# Side-chain swaps in a nanobody against a Chloroflexota nucleotidyltransferase

The target was a predicted nucleotidyltransferase from Chloroflexota: MSSPNDRTLEARLERAKEILAAHGVEFALLFGSFARGTARPWSDLDVAVYISEDVHAHMSALDLGRLAAELEIALGRSVDLLVLNTALERRPALTHRVLAEGRLFFCKDHERFVAFRARAIQRYLDTAFLRAMVQQAFEERLRTGRLAEEPPHEPRE

The starting nanobody, numbered sequentially along its chain, was: EVQLVESGGGLVQPGGSLTLSCAASGFISGNSHSAWYRQAPGKKRELVAYISIGGKTNYMDSVKGRFTISRDNAKNSVYLQMNSLRAEDTAVYYCAKFDFRDGDGDPIITTYWGQGTLVTVSS

Backbone model:
Amino acid sequence: MSSPNDRTLEARLERAKEILAAHGVEFALLFGSFARGTARPWSDLDVAVYISEDVHAHMSALDLGRLAAELEIALGRSVDLLVLNTALERRPALTHRVLAEGRLFFCKDHERFVAFRARAIQRYLDTAFLRAMVQQAFEERLRTGRLAEEPPHEPRE
Amino acid sequence: EVQLVESGGGLVQPGGSLTLSCAASGFISGNSHSAWYRQAPGKKRELVAYISIGGKTNYMDSVKGRFTISRDNAKNSVYLQMNSLRAEDTAVYYCAKFDFRDGDGDPIITTYWGQGTLVTVSS
């Protein structure tokens, strides 16, 4: 029989830290419902990781999938893995939100975490102008009556 | 809603062969990679074989030359051909897919698992 500590989220997070360290992860956060305190016992875990640049540069899709799979096994529930190395450029608004609202649970080098957070803020600000420009162009089309085209209409679930 | 269902497990004598199949139901992104894992009693689940979207394969050392992973995109299926089976190959075999939501390079990775199929190699 497993000890009671093997079944708790805290014990599982300690095992997850060993996996993270073994894959060259420098820091990791919980985000989403667990970070907001709204998670249920069966909720998926949203885990964000930052991998050292040298290790990340040589990771294949298989290596990333193995990390995600090992975390799921250790944590005993479904995991969505966010790779912050890539997300910084491809999903700057999400990256900023994760760092602002997430719960840091693993960190090898606090200075690197602070430096990354500063980079994420800068990327978010750099892309905010583009987001504002897109919104402004849409509003101008509304104002001038040039919306002969319907806005995208998305399917219901 | 996405489910992976393994089949083809069973009892086989040492030196025998089996073919495992993994059929996906529901929607799975075309940018997913596929793998077979196995878990023997009392051991950690381990990667056995992998096939990338582009068809590149990778195998654990102990199965190289004996096992072959393949896929049939028209049937949304992945296979593991196991030859020259040994007692140490006895395990529950799991199909896994790694889904990169908006394609390779998307930072979000979701893993899907099947329920497992038992392979027993004994005389």
């Amino acid at each position: 029989m497993s000890s009671p500590n093997d079944r708790t989220l805290e014990a599982r997070l300690e095992r997850a830290k060993e996996i993270l360290a073994a894959h060259g992860v420098e820091f990791a956060l919980l985000f989403g419902s667990f970070a907001r305190g709204t998670a249920r016992p069966w909720s998926d875990l949203d885990v964000a990781v930052y991998i050292s640049e040298d290790v990340h540069a040589h990771m294949s899709a298989l290596d990333l999938g193995r990390l995600a799979a090992e975390l799921e096994i250790a944590l005993g529930r479904s995991v969505d893995l966010l790779v912050l190395n890539t997300a910084l450029e491809r999903r700057p608004a999400l990256t900023h939100r994760v760092l602002a609202e997430g719960r840091l649970f693993f960190c090898k080098d606090h200075e690197r975490f602070v430096a990354f957070r500063a980079r994420a803020i800068q990327r978010y600000l750099d892309t905010a102008f583009l987001r504002a420009m897109v919104q402004q162009a849409f509003e101008e089309r509304l104002r001038t009556g040039r919306l002969a085209e319907e806005p995208p209409h998305e399917p219901r679930e | 809603e996405v489910q992976l269902v393994e089949s083809g497990g069973g009892l086989v004598q040492p030196g025998g062969s089996l073919t495992l199949s993994c059929a996906a139901s529901g929607f799975i992104s075309g940018n997913s990679h596929s793998a077979w894992y196995r878990q023997a009693p009392g051991k950690k689940r381990e990667l056995v074989a992998y096939i990338s979207i582009g068809g590149k394969t990778n195998y654990m050392d102990s199965v190289k030359g004996r096992f072959t992973i393949s896929r049939d995109n028209a049937k949304n299926s992945v296979y593991l051909q196991m030859n020259s089976l040994r007692a140490e190959d006895t395990a529950v075999y799991y199909c896994a897919k790694f889904d990169f939501r908006d394609g390779d390079g998307d930072p979000i990775i979701t893993t899907y698992w099947g329920q497992g199929t038992l392979v027993t190699v004994s005389s």

All structures and changes in binding described here were computed, not measured.

(1) The first candidate combined Phe100→Arg, Arg101→Ile and Asp102→Trp in the binder's CDR3 loop, and it underperformed the starting template in silico. Phe100 had rested against target Ala61 and Leu64, while Arg101 and Asp102 had formed salt bridges with target Asp80 and Arg91, respectively. The candidate could not be placed reliably. Losing the aromatic packing or either charge pair could have been responsible.

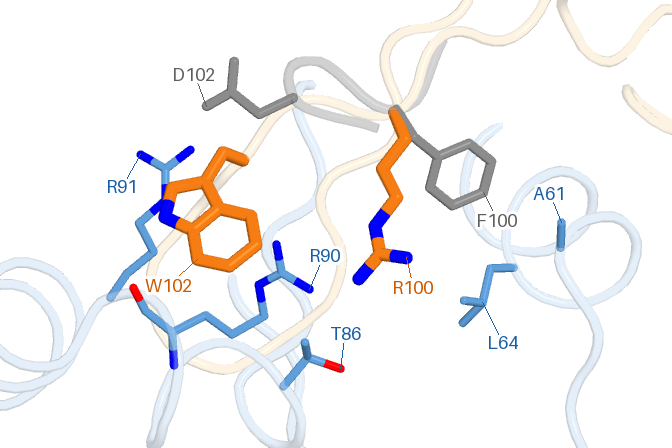
Phe100→Arg and Asp102→Trp laid onto the template's pose near target Ala61, Leu64 and Arg91, with old side chains gray, new ones orange and target residues blue. In every panel, a dashed line is a polar contact in that particular model; the text goes by what most predictions agree on, which may be fewer bonds.

(2) Pro107→Asn, in CDR3, gave a predicted loss. The proline had packed against target Leu82, Thr86, Ala87 and Arg90, with its backbone hydrogen-bonded to that of target Val83. Asparagine's position was uncertain, but a small, neutral amide may have been a poor replacement for that packing.

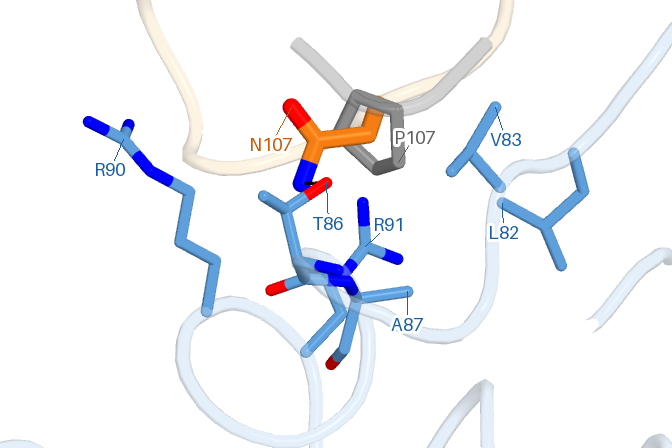
Pro107→Asn among target Leu82, Val83, Thr86, Ala87 and Arg90.

(3) With Phe100→Tyr, the modelled interaction got weaker. The swap added only a hydroxyl to the ring that had lain against target Ala61 and Leu64. No dependable pose emerged, though a polar group would plausibly be costly to bury against these nonpolar helix residues.

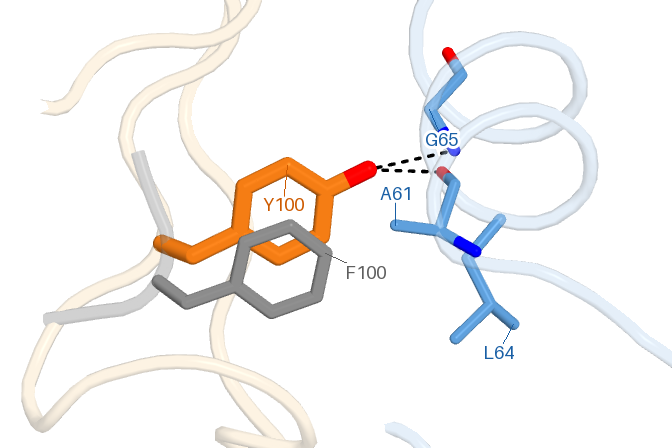
Phe100→Tyr beside target Ala61, Leu64 and Gly65.

(4) The CDR3 swaps Asp106→Leu, Ile108→Tyr and Ile109→Leu together underperformed in silico. In the template, Asp106 had made a salt bridge with target Arg91, and Ile108 had only grazed the target. Ile109 had packed against target Leu64 and Leu81 and shared a backbone hydrogen bond with the latter. Leu106 could not supply the charge, but with the new contacts unresolved, no single swap could be blamed.

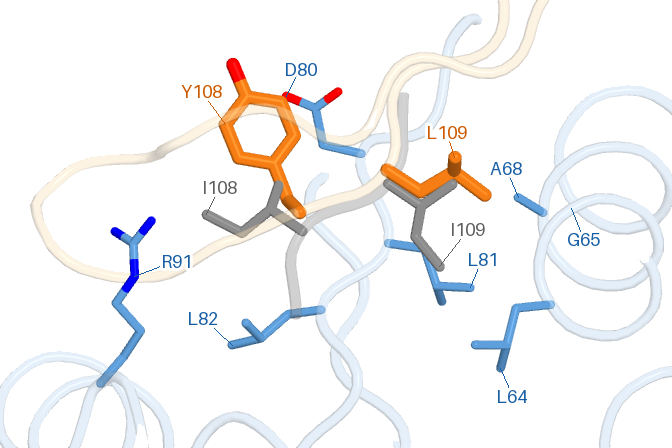
Ile109→Leu and Ile108→Tyr laid onto the template's pose near target Leu64, Leu81, Leu82 and Arg91.

(5) A predicted loss followed Gly105→Val in CDR3. The glycine's backbone had been hydrogen-bonded to target Arg90. Glycine can adopt backbone angles that a branched residue resists, so valine may have distorted the loop, although the model was too uncertain to show this.

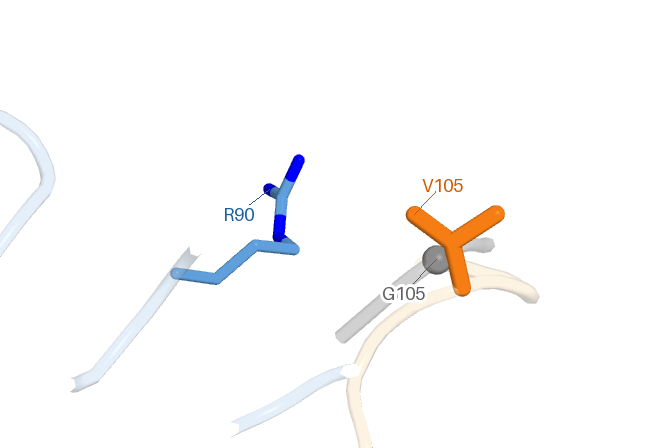
Gly105→Val next to target Arg90.

(6) Ile109→Lys made the modelled interaction much weaker. It put a charged side chain where isoleucine had met target Leu64 and Leu81, and no trustworthy arrangement was found. Leucines offer nothing to compensate a charge taken out of water, which probably accounted for the loss.

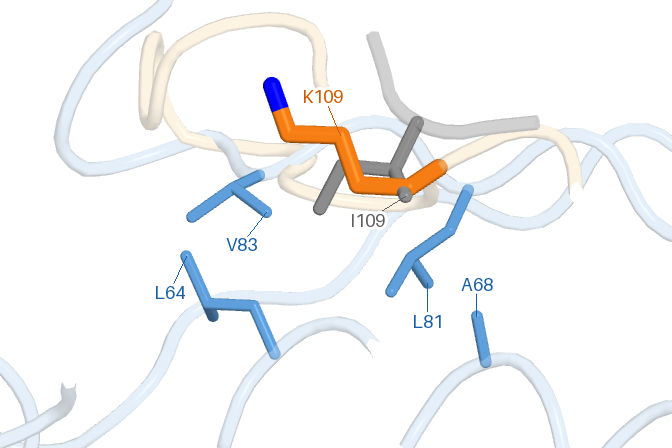
Ile109→Lys laid onto the template's pose near target Leu64, Ala68 and Leu81.

(7) Combining Phe98→Tyr, Pro107→Ile and Ile109→Tyr in CDR3 brought a large predicted loss. Phe98 had lain over target Gly65, while Pro107 and Ile109 had paired with the target strand at Val83 and Leu81. The new contacts could not be established. Tyr109 may have been too bulky for the isoleucine's place, but its effect was not isolated.

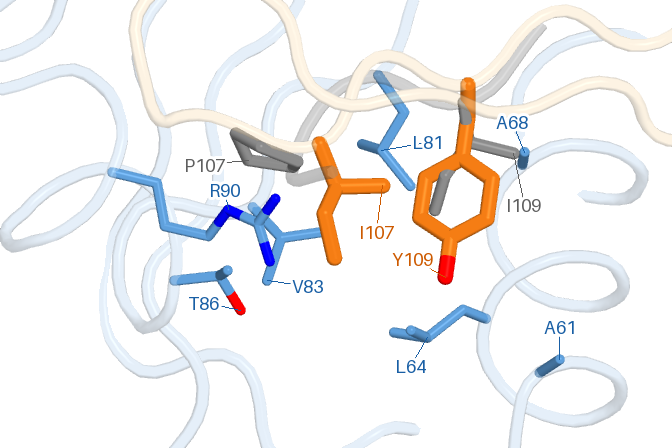
Pro107→Ile and Ile109→Tyr laid onto the template's pose near target Leu64, Leu81, Val83 and Thr86.

(8) A candidate carrying Tyr50→Ile in CDR2, with Phe98→Val and Ile109→Phe, underperformed in silico. The original residues had covered target Leu62, Gly65 and the Leu64–Leu81 patch, respectively. All the replacements were hydrophobic, which suggested that shape mattered as well, though there was no reliable pose to reveal which fitted poorly.

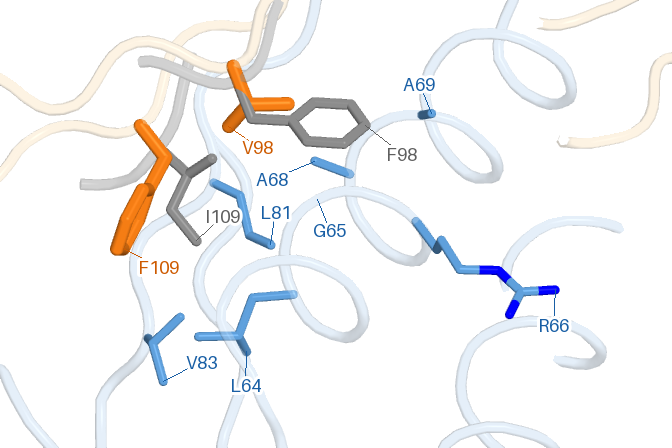
Ile109→Phe and Phe98→Val laid onto the template's pose near target Leu64, Gly65 and Leu81.

(9) Pro107→Leu brought a large predicted gain. Leucine kept the backbone hydrogen bond to target Val83 and the packing against target Leu82, Thr86 and Ala87, though not Arg90. Elsewhere, binder Asp102 gained a backbone hydrogen bond to target Arg90, and binder Ile109 reached target Ala68. Binder His33 lost its contact with target Ala61, and binder Asp106 its salt bridge with target Arg91. Replacing the rigid proline may have let the loop settle better while preserving nonpolar contact. This candidate became the template.

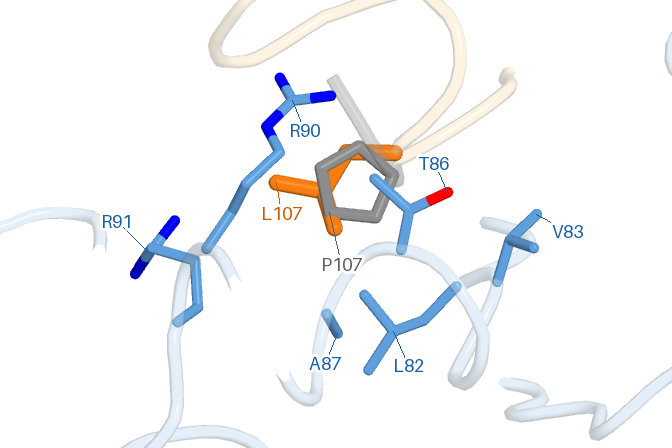
Pro107→Leu among target Leu82, Val83, Thr86, Ala87 and Arg90.

(10) With Leu107→Asp, the modelled interaction became far weaker. Aspartate could not be located with confidence. In this otherwise unchanged loop, its charge apparently did not make up for leucine's packing against target Leu82, Thr86 and Ala87.

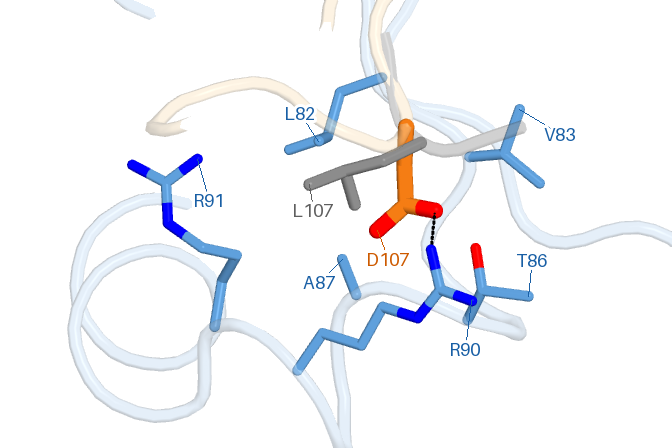
Leu107→Asp near target Leu82, Thr86, Ala87, Arg90 and Arg91.

(11) Phe98→Tyr, Asp106→Tyr and Leu107→Asp together underperformed by a wide margin in silico. Tyr98 stayed over target Gly65. Tyr106 kept the aspartate's contact with target Leu64 but lacked its backbone hydrogen bond to target Thr86. Asp107 held on to target Val83 and Thr86 and formed a salt bridge with target Arg91, while giving up target Leu82 and Ala87. The new charge pair seemingly did not offset what was lost.

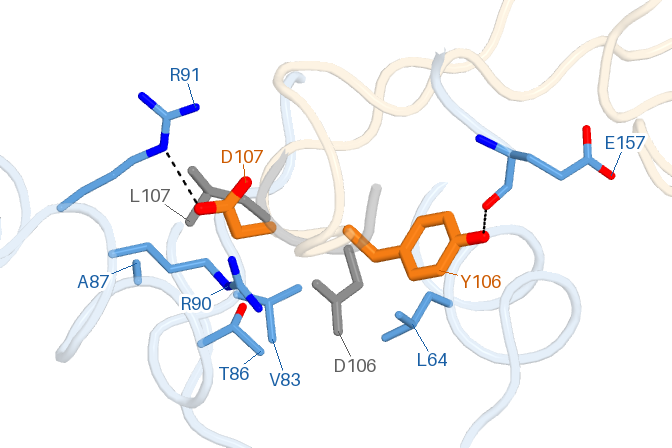
Leu107→Asp and Asp106→Tyr near target Leu64, Val83, Thr86 and Arg91.

(12) Phe98→Tyr alone left predicted binding essentially unchanged. Either ring lay against target Gly65, where the lack of a side chain leaves room on the helix for a flat group. Binder Asp102 lost its backbone hydrogen bond to target Arg90 at little apparent cost. The template kept Phe98.

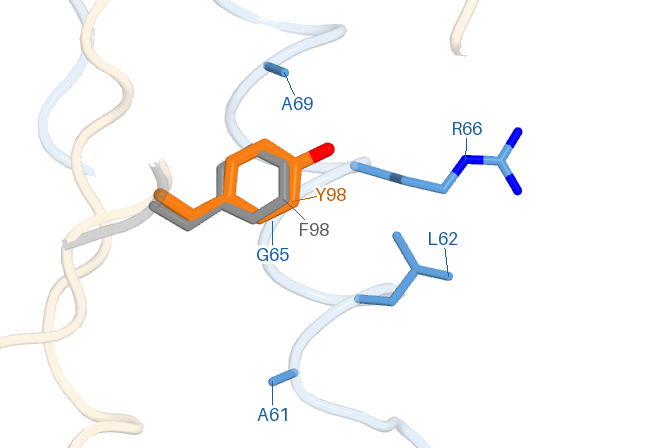
Phe98→Tyr beside target Leu62, Gly65 and Arg66.

(13) Gly105→Ala produced a large predicted loss. In this template the glycine only brushed target Arg90, and the candidate had no reliable pose, so contacts did not explain the result. Since valine had also fared poorly here, the loop probably depended on glycine's flexibility or small size.

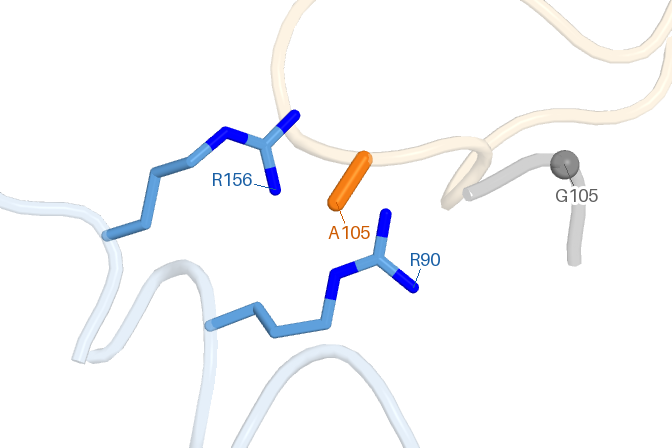
Gly105→Ala laid onto the template's pose near target Arg90 and Arg156.

(14) The candidate with Phe98→Tyr, Leu107→Asp and Thr111→Val, all in CDR3, outperformed the template in silico. Tyr98 touched target Leu62 as well as Gly65. Asp107 gave up target Leu82 but kept Val83, Thr86 and Ala87, and formed salt bridges with target Arg90 and Arg91. Where Thr111 had only skimmed the surface, the similarly sized but nonpolar valine packed against target Ala68 and Ala69. Binder Tyr37, in the framework, also gained contact with target Ala69. Alone, Tyr98 had been neutral and Asp107 very unfavorable, so Val111 may have helped seat the loop where the aspartate could be useful, although it was never tried by itself. All three swaps entered the template.

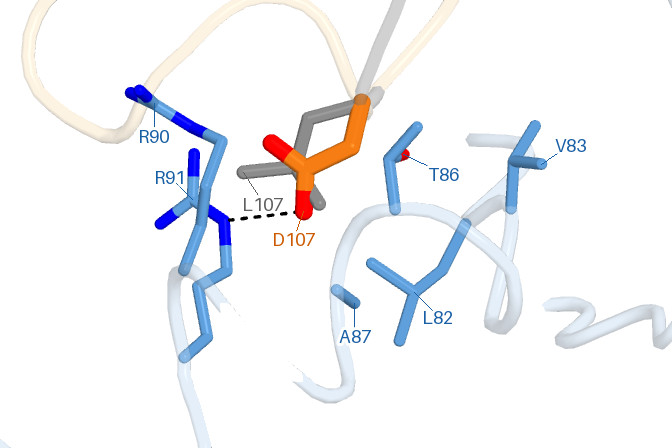
Leu107→Asp among target Val83, Thr86, Ala87, Arg90 and Arg91.

(15) With Thr110→Lys in CDR3, the modelled interaction got stronger. Threonine had made a hydrogen bond to target Asp80. The longer, positive lysine formed salt bridges with target Asp44 and Asp80 and a hydrogen bond to target Ser78. Matching this acidic patch apparently outweighed the loss of contact between binder Ile109 and target Leu64, and the swap was kept.

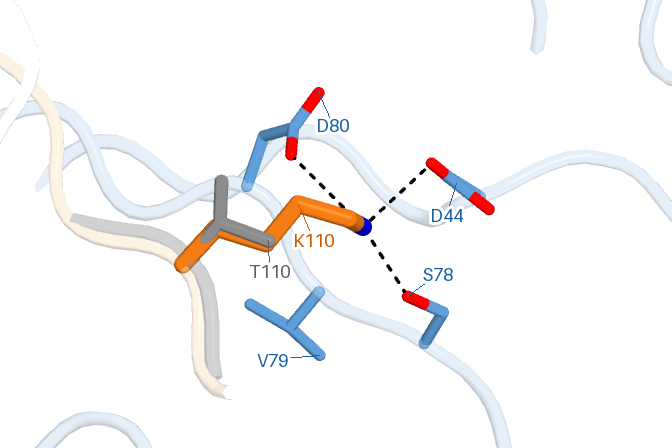
Thr110→Lys near target Asp44, Ser78 and Asp80.

The best design overall carried Phe98→Tyr, Pro107→Asp, Thr110→Lys and Thr111→Val. It far outperformed the starting nanobody in silico, and its interface was predicted with confidence.

Its sequence was: EVQLVESGGGLVQPGGSLTLSCAASGFISGNSHSAWYRQAPGKKRELVAYISIGGKTNYMDSVKGRFTISRDNAKNSVYLQMNSLRAEDTAVYYCAKYDFRDGDGDDIIKVYWGQGTLVTVSS

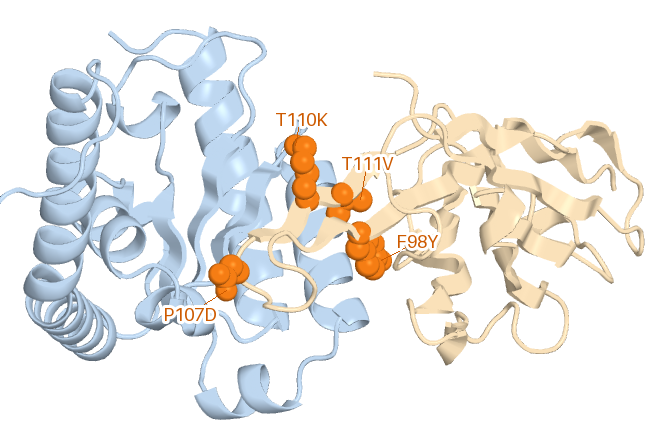
The whole final complex, with the target pale blue, the binder pale orange and the side chains that differ from the start as orange spheres.

The predictions favored a binder whose CDR3 backbone, at positions 107 and 109, paired with the target strand at Val83 and Leu81. Against the neighboring target helix, from Ala61 to Ala69, they favored largely nonpolar binder side chains: Phe or Tyr at 98, Phe at 100, Ile at 109 and, in the combination tried, Val at 111. Binder Tyr50 and Asn58 covered target Leu62, and framework residues, including Trp113, extended the contact along that helix.

Around this core, the predictions favored complementary charges, with binder Arg101 and Lys110 facing the acidic patch at target Asp80, and binder Asp102 and Asp107 facing the basic patch at target Arg90 and Arg91. Position 107 depended on context: leucine gave a predicted gain by itself, whereas aspartate did so only alongside Tyr98 and Val111. The predictions disfavored replacing binder Gly105, adding a hydroxyl at 100, or placing asparagine at 107 or lysine at 109. Combinations that removed the charges at 101, 102 or 106, or put an aromatic ring at 109, also weakened the modelled interaction.